User: What chemical problem does this site on bacterial topoisomerase II pose for a nanobody?

Target sequence: MNGGEIFFRLRISAEEYLRYYRGTATFVQVRAEDGRRIRLPASSLRRFVMRGGIEGRFRLRFDGHQKIISLEKVNS

Starting nanobody: DVQLVESGGGLVQPGGSLRLSCAASGDISSIYLMGWYRQAPGKQRELVATITSGGRTYYADSVKGRFTISRDNAKNTVYLQMNSLRPEDTAVYYCNAAPYASSRGSNDYWGQGTLVTVSS

Predicted starting complex, target first:
Amino acid sequence: MNGGEIFFRLRISAEEYLRYYRGTATFVQVRAEDGRRIRLPASSLRRFVMRGGIEGRFRLRFDGHQKIISLEKVNS
Amino acid sequence: DVQLVESGGGLVQPGGSLRLSCAASGDISSIYLMGWYRQAPGKQRELVATITSGGRTYYADSVKGRFTISRDNAKNTVYLQMNSLRPEDTAVYYCNAAPYASSRGSNDYWGQGTLVTVSS
Repeated sequence: MNGGEIFFRLRISAEEYLRYYRGTATFVQVRAEDGRRIRLPASSLRRFVMRGGIEGRFRLRFDGHQKIISLEKVNS
Repeated sequence: DVQLVESGGGLVQPGGSLRLSCAASGDISSIYLMGWYRQAPGKQRELVATITSGGRTYYADSVKGRFTISRDNAKNTVYLQMNSLRPEDTAVYYCNAAPYASSRGSNDYWGQGTLVTVSS
């Protein structure tokens, strides 16, 4: 058991976000760059929504109980 | 959708080398991550290596320093150069392509596999 960090990239258009991800009970399935599949609450992405949707690379840090410690948008 | 065609598998002696290729076609603009997995008889499929559309790579510990993943974006092809091969590398190797995230559920795309046998 250990905390860890993963990186992934999102490309969610504004139309897709409005249609599918604004609900409080929805999830986004992401594929980490190390191959792992992770489900994130869509609500955790709300602060990253821009006019064109969500675009960028993210770092997710979590503890040994799969609790999210941080989610940050990163350069490149 | 996306079609993946693998090639390059075969029989090789321990210490030898092989280069696997995976050509992708179809709606490839939706693909962010490509990679190789392998499955030996009686074992679970395991990750070997991944590469992002921007060229970032990740390797399983068991292959670091021996295998190199690369891609040619103009040809939409990913390669796995396998050096210093060992009998425990014997497996069917599968190419995998994973799209960007989607709320509708994203299915990976898989090739049919190419057999690599490392035996003296």

Reply: The site mixes arginines and acidic residues on strands and loops, beside helical tyrosines. A binder must accommodate both charges while packing against the carbon portions of those side chains. All structures and binding changes here are computed, not measured. Numbering is sequential along each chain, and each mutant is compared with the template, the best binder so far.

User: Does binding survive the binder's Leu33 to Phe mutation intact?

Reply: No, it is predicted to weaken sharply. Leu33, in CDR1, rests against the target's Glu33, and the mutant has no reliable binding orientation. Leucine's shape presumably fits where a rigid ring cannot.

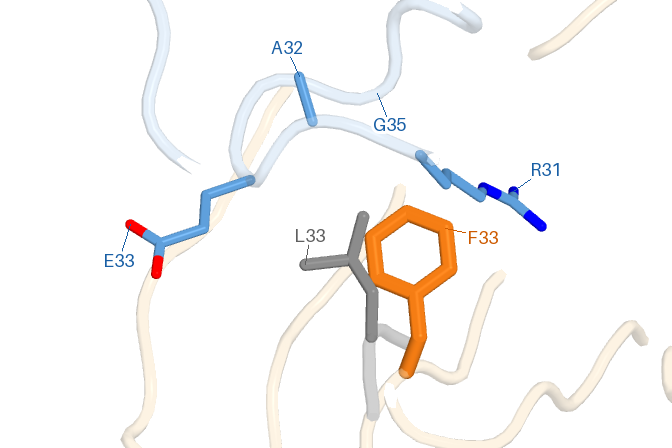
Leu33 to Phe near the target's Arg31 and Glu33, with the old side chain gray, the new orange and target residues blue. The close-ups each come from a single predicted structure, whose polar contacts are dashed; the text follows the consensus of the predictions, so the two can differ.

User: What consequence does Leu33 to Phe have together with Tyr58 to Trp?

Reply: Predicted binding becomes much weaker, with no settled placement. Tyr58, in CDR2, normally lies against the target's Asp34. Since Phe33 alone is so damaging, this says little about tryptophan.

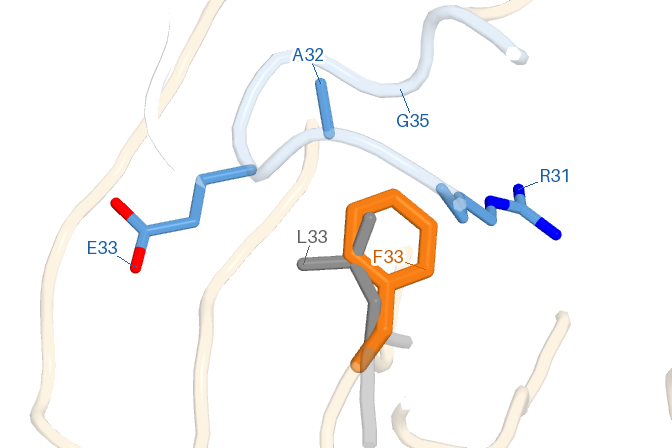
Leu33 to Phe beside the target's Ala32 and Glu33.

User: Stronger or weaker with Ala101 to Val, Ser102 to Ala, Arg104 to Ser and Asp108 to Ser?

Reply: Much weaker, in the prediction. In the template, these CDR3 residues respectively touch the target's Val30, graze Glu16 and Tyr21, meet Tyr20, and form salt bridges with Arg31 and Arg37. No dependable complex emerges. Losing the bridges is a plausible cause.

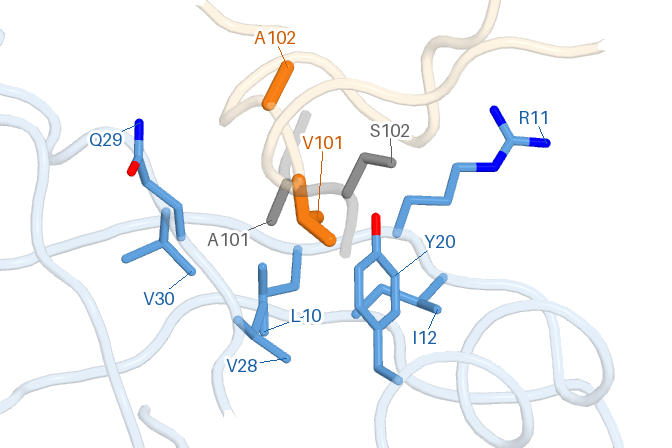
Ala101 to Val and Ser102 to Ala near the target's Leu10, Ile12 and Val30.

User: How would Arg56 to Asn, Tyr58 to Leu, Ser102 to Thr and Arg104 to Lys change the interaction?

Reply: They would greatly weaken it, by the model, which cannot place this mutant confidently. Arg56, in CDR2, leans on the target's Arg57 despite their like charge and hydrogen-bonds to its Ser76 backbone. Shortening residues 56 and 58 may cost more contact than relieving repulsion repays.

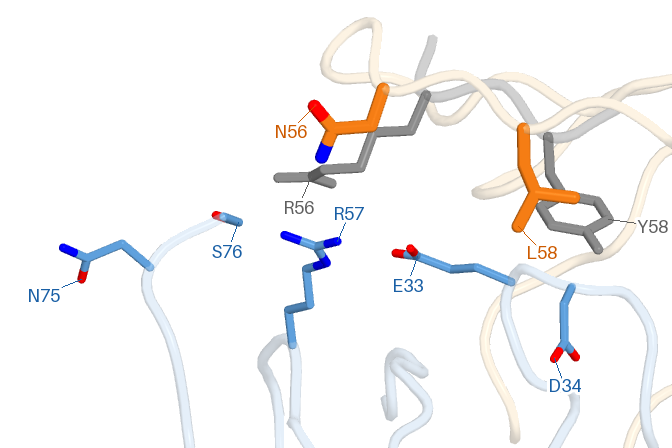
Arg56 to Asn and Tyr58 to Leu near the target's Asp34, Arg57 and Ser76.

User: Are Thr50 to Tyr and Asp108 to Thr expected to enhance or reduce affinity?

Reply: They are expected to reduce it greatly, leaving the arrangement uncertain. Thr50, in CDR2, hydrogen-bonds to the target's Glu33 backbone. Tyrosine may be too long for that, while threonine at 108 cannot make salt bridges.

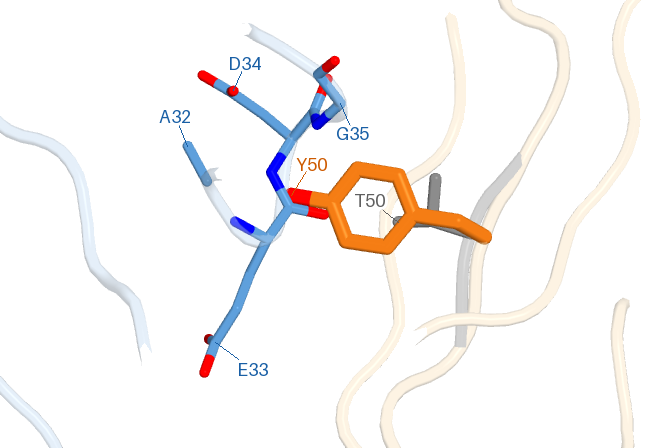
Thr50 to Tyr, overlaid on the template's pose, near the target's Glu33 and Asp34.

User: Does binding withstand Arg56 to Glu, Asn96 to Asp, Tyr100 to Gln and Arg104 to Ile?

Reply: No, predicted binding falls steeply, without a credible docking. The new acids might suit the target's Arg57 and Arg31, the latter being Asn96's hydrogen-bond partner. But Tyr100, in CDR3, covers the target's Arg9 and Arg11 and hydrogen-bonds to Arg11, and losing its ring may outweigh any attraction.

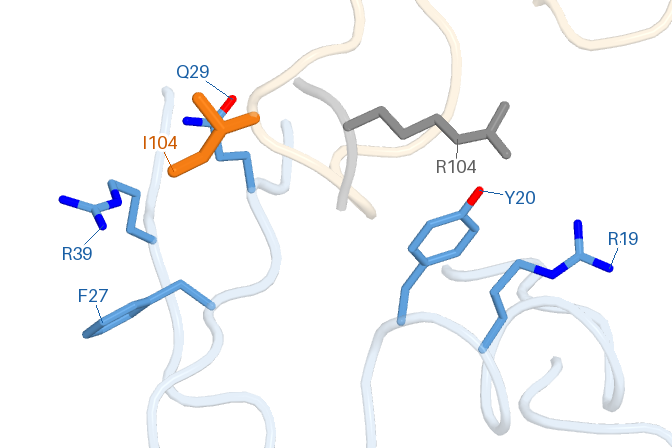
Arg104 to Ile, overlaid on the template's pose, near the target's Arg19 and Tyr20.

User: What follows from Thr52 to Phe, Arg56 to Tyr, Ser103 to Gly and Gly105 to Lys?

Reply: Modelled binding becomes far weaker, with no clear orientation. In the template, Thr52 sits against the target's Glu33, Ser103's backbone bonds to its Tyr21, and Gly105 has no lasting contact. Two new CDR2 rings might crowd the interface, though neither is tested alone.

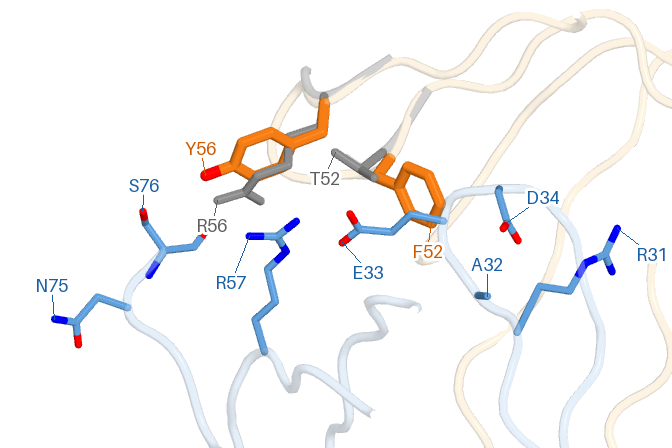
Arg56 to Tyr and Thr52 to Phe, overlaid on the template's pose, near the target's Glu33 and Arg57.

User: Is Tyr58 to Gly stronger or weaker?

Reply: Weaker, as computed. Glycine gives up the ring's contact with the target's Asp34, which probably helps seat CDR2. Elsewhere, the binder's Ser103 gains packing and a hydrogen bond with the target's Glu16, but Asn96 loses the target's Arg31 and Arg104 leaves its Tyr20.

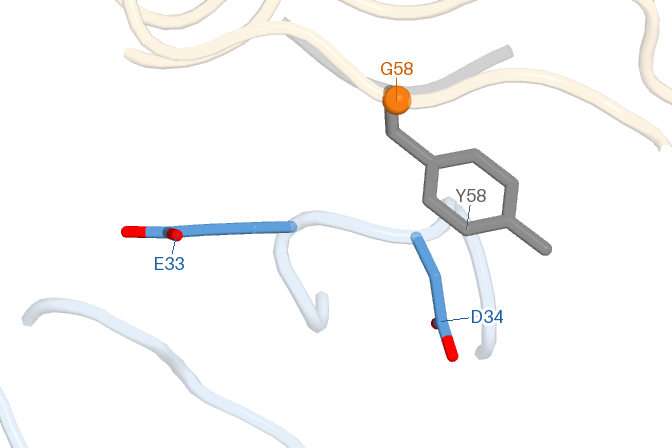
Tyr58 to Gly beside the target's Glu33 and Asp34.

User: How would Thr52 to Tyr, Ala101 to Ser, Ser103 to Trp and Asp108 to Glu affect binding?

Reply: They would weaken predicted binding, and the placement is doubtful. Glutamate keeps the charge facing the target's Arg31 and Arg37 but lengthens its reach. Rings replacing small residues beside the target's Glu33 and Tyr21 could also be responsible.

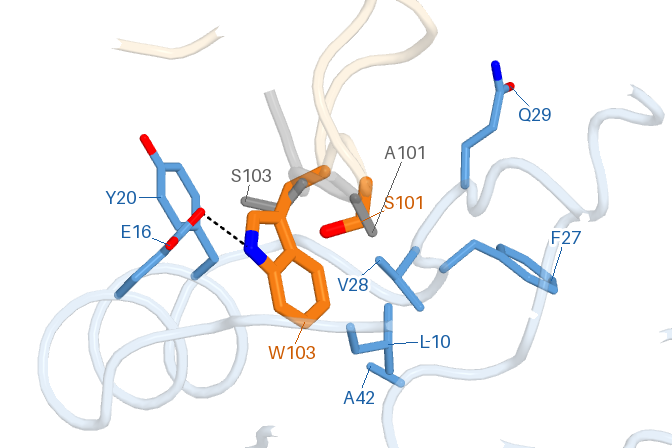
Ser103 to Trp and Ala101 to Ser near the target's Glu16, Tyr20 and Val28.

User: Should Gly54 to Glu with Ser103 to Gly raise or lower affinity?

Reply: The pair is expected to raise it, and becomes the template. Position 54 in CDR2, previously without a stable partner, now forms a salt bridge with the target's Arg9. Gly103 keeps the backbone hydrogen bond to the target's Tyr21 and adds one to Glu16. Charge pairing and backbone freedom may both help.

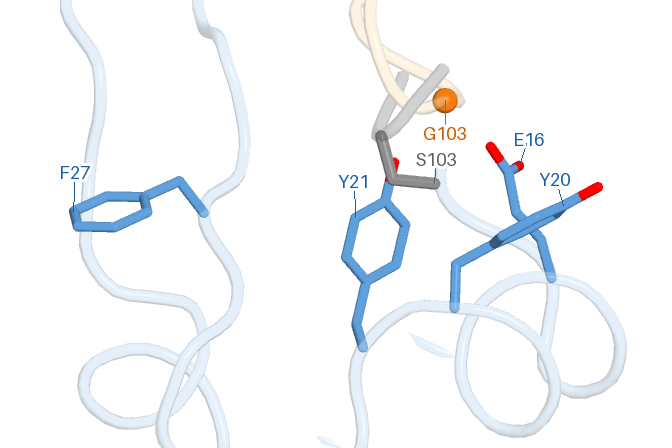
Ser103 to Gly near the target's Glu16, Tyr20 and Tyr21.

User: Does binding hold up under Ala98 to Leu and Arg104 to Phe?

Reply: No, it weakens in the model. Leu98, in CDR3, touches the target's Arg31 as alanine does. Phe104 trades the target's Tyr21 for Ile12 and Val28, keeping Tyr20 and bonding to it through the backbone. However, Tyr100 and Gly103 lose hydrogen bonds to the target's Arg11 and Tyr21, so the added bulk may displace the loop.

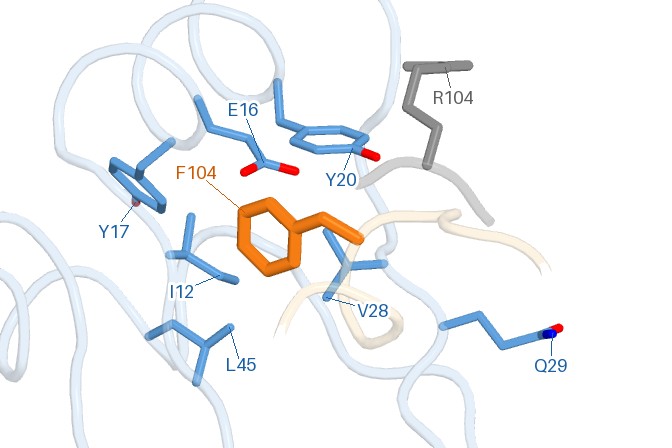
Arg104 to Phe among the target's Ile12, Tyr20 and Val28.

User: What is the consequence of Thr50 to Asn with Asp108 to Phe?

Reply: Predicted binding becomes weaker. Asn50 preserves the hydrogen bond to the target's Glu33 backbone. Phe108 lies against the target's Arg31 and Arg37 but cannot balance their charge, making the lost salt bridges the likelier cause.

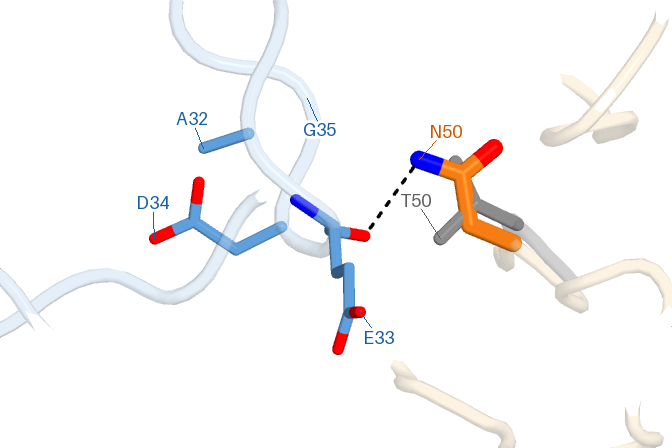
Thr50 to Asn near the target's Glu33 and Gly35.

User: Which word fits Leu33 to Phe with Ser106 to Gly, stronger or weaker?

Reply: Weaker, by a wide predicted margin, with no trustworthy fit. Ser106, in CDR3, only brushes the target's Arg37, so the ring beside the target's Glu33 is again the main suspect.

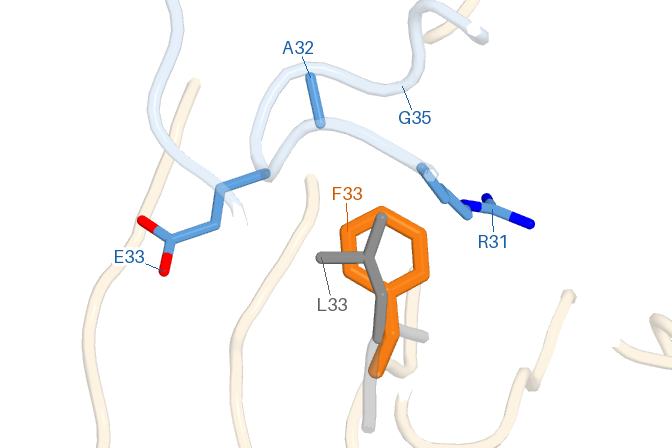
Leu33 to Phe near the target's Glu33 and Gly35.

User: How would Leu33 to Pro and Arg56 to Leu alter the interaction?

Reply: They would weaken it severely in the model, leaving the orientation unresolved. Leu56 removes a positive charge near the target's Arg9 and Arg57, but proline replaces the leucine against the target's Glu33 and may distort CDR1.

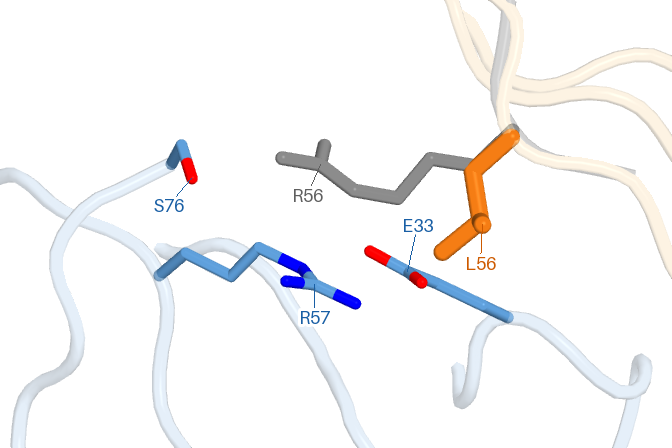
Arg56 to Leu, overlaid on the template's pose, near the target's Arg57 and Ser76.

User: Are Tyr32 to Phe, Arg56 to Asp, Tyr58 to Asn and Gly103 to Ser expected to help or hurt?

Reply: They are expected to hurt badly, and no convincing complex forms. Tyr32, in CDR1, rests on the target's Arg9 and hydrogen-bonds to its Glu33. Losing that hydroxyl and the ring at 58 may outweigh any benefit of an acid near the target's arginines.

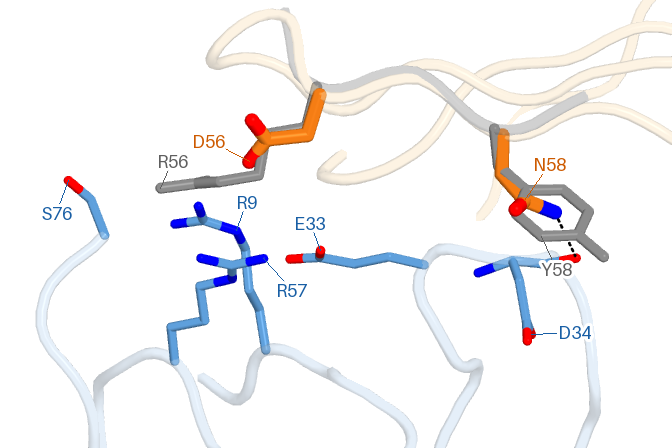
Arg56 to Asp and Tyr58 to Asn near the target's Arg9, Asp34 and Arg57.

User: Does binding survive Glu54 to Gln, Tyr58 to Lys, Ser102 to Asp and Asp108 to Tyr?

Reply: No, computed binding drops sharply, with no secure placement. The mutant removes the acids paired with the target's Arg9, Arg31 and Arg37, and the ring against its Asp34. Asp102 might also repel the target's Glu16.

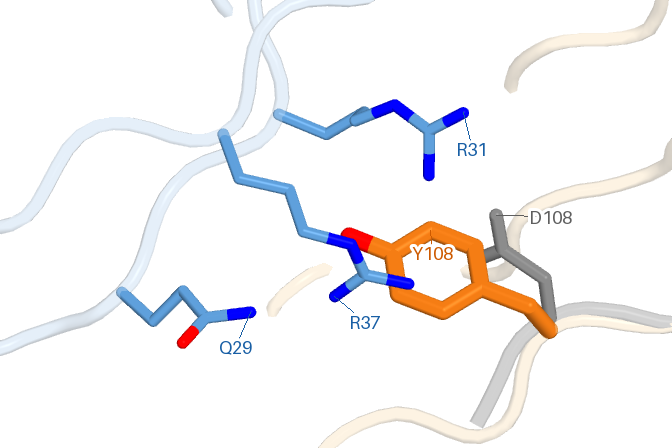
Asp108 to Tyr, overlaid on the template's pose, near the target's Arg31 and Arg37.

User: What do Tyr100 to Phe, Ala101 to Gly, Ser102 to Leu and Gly103 to Ser do to binding?

Reply: Predicted binding is about unchanged, and the template stays. Phe100 still covers the target's Arg9 and Arg11, but positions 100 and 101 both lose hydrogen bonds to Arg11. Leu102 gains the target's Leu10, Ile12 and Val28, while Ser103's backbone bonding moves to the target's Gln29. Gains and losses apparently cancel.

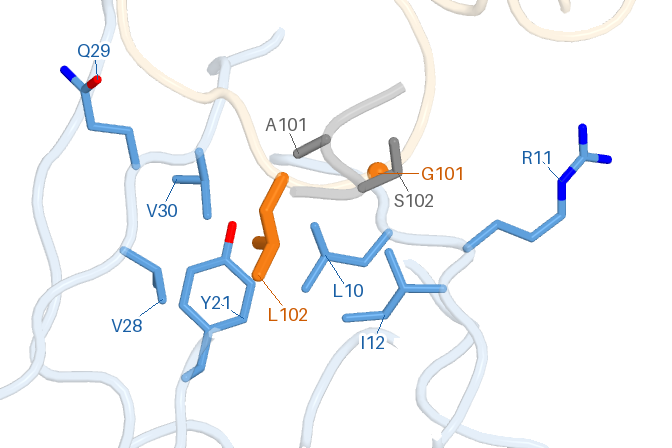
Ser102 to Leu and Ala101 to Gly near the target's Leu10, Ile12 and Val28.

User: Stronger or weaker with Ala101 to Val, Ser102 to Thr, Arg104 to Thr and Gly105 to Asn?

Reply: Stronger, as predicted, and all four enter the template. Val101 exchanges a backbone bond with the target's Arg11 for packing on Leu10. Thr102 settles against the target's Glu16, Thr104 keeps its Tyr20 but loses Tyr21, and Asn105 finds no consistent partner. Compact branched residues may suit this loop, but the contacts do not single out a cause.

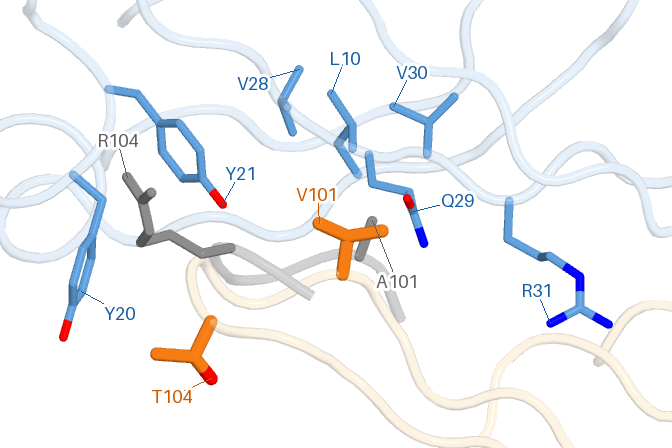
Ala101 to Val and Arg104 to Thr near the target's Leu10, Tyr20 and Val30.

User: How would Ala98 to Val change the interaction?

Reply: It would strengthen predicted binding, and it is kept. Like alanine, valine touches the target's Arg31, perhaps filling the space more snugly without leucine's length. The binder's Tyr32 gains a hydrogen bond to the target's Arg31 backbone and Gly103 one to its Glu16, while Thr104 leaves its Tyr20.

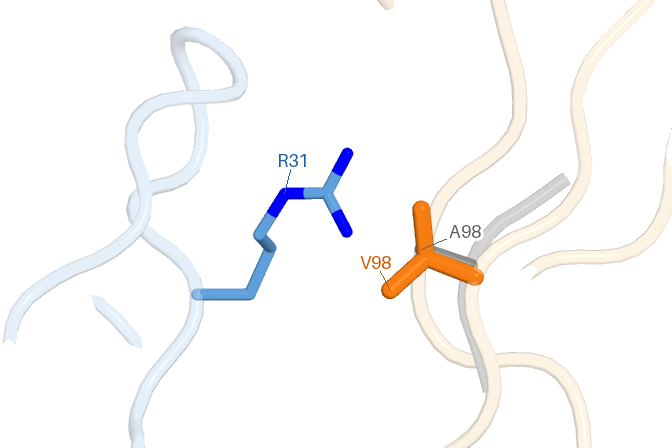
Ala98 to Val beside the target's Arg31.

User: Which design is best overall, and what does this target want?

Reply: The best carries Glu54, Val98, Val101, Thr102, Gly103, Thr104 and Asn105. It is predicted to bind far better than the start, with moderate confidence in the interface.

Final nanobody: DVQLVESGGGLVQPGGSLRLSCAASGDISSIYLMGWYRQAPGKQRELVATITSEGRTYYADSVKGRFTISRDNAKNTVYLQMNSLRPEDTAVYYCNAVPYVTGTNSNDYWGQGTLVTVSS

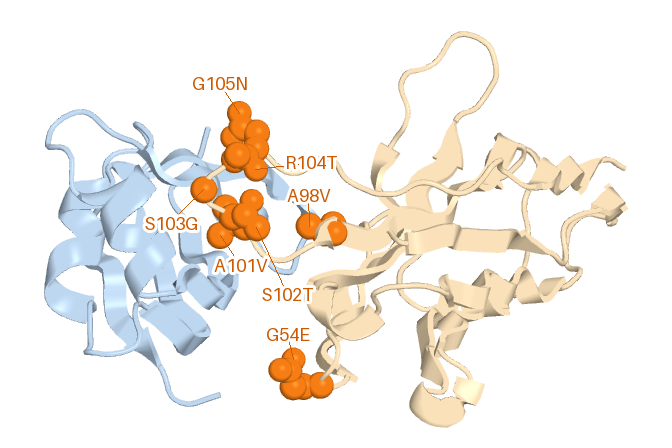
The final complex, with the target pale blue, the binder pale orange and changed side chains as orange spheres.

The predictions favor acids at binder position 54, facing the target's Arg9, and 108, facing its Arg31 and Arg37. The binder's Tyr32 and Tyr100 lay rings along the target's arginines, while Val98 and framework Tyr37 meet its Arg31. Around the target's Glu33 and Asp34, they favor keeping Leu33, Thr50, Thr52 and Tyr58. Compact residues at 101 to 103 suit the target's Ile12, Glu16 and Tyr21.

Single mutations support Val98 and argue against Phe33 and Gly58. The other lessons come from combinations and are less certain: avoid rings at 50 and 52, replacing Asp108, and assuming Arg56 must go because it faces a like charge.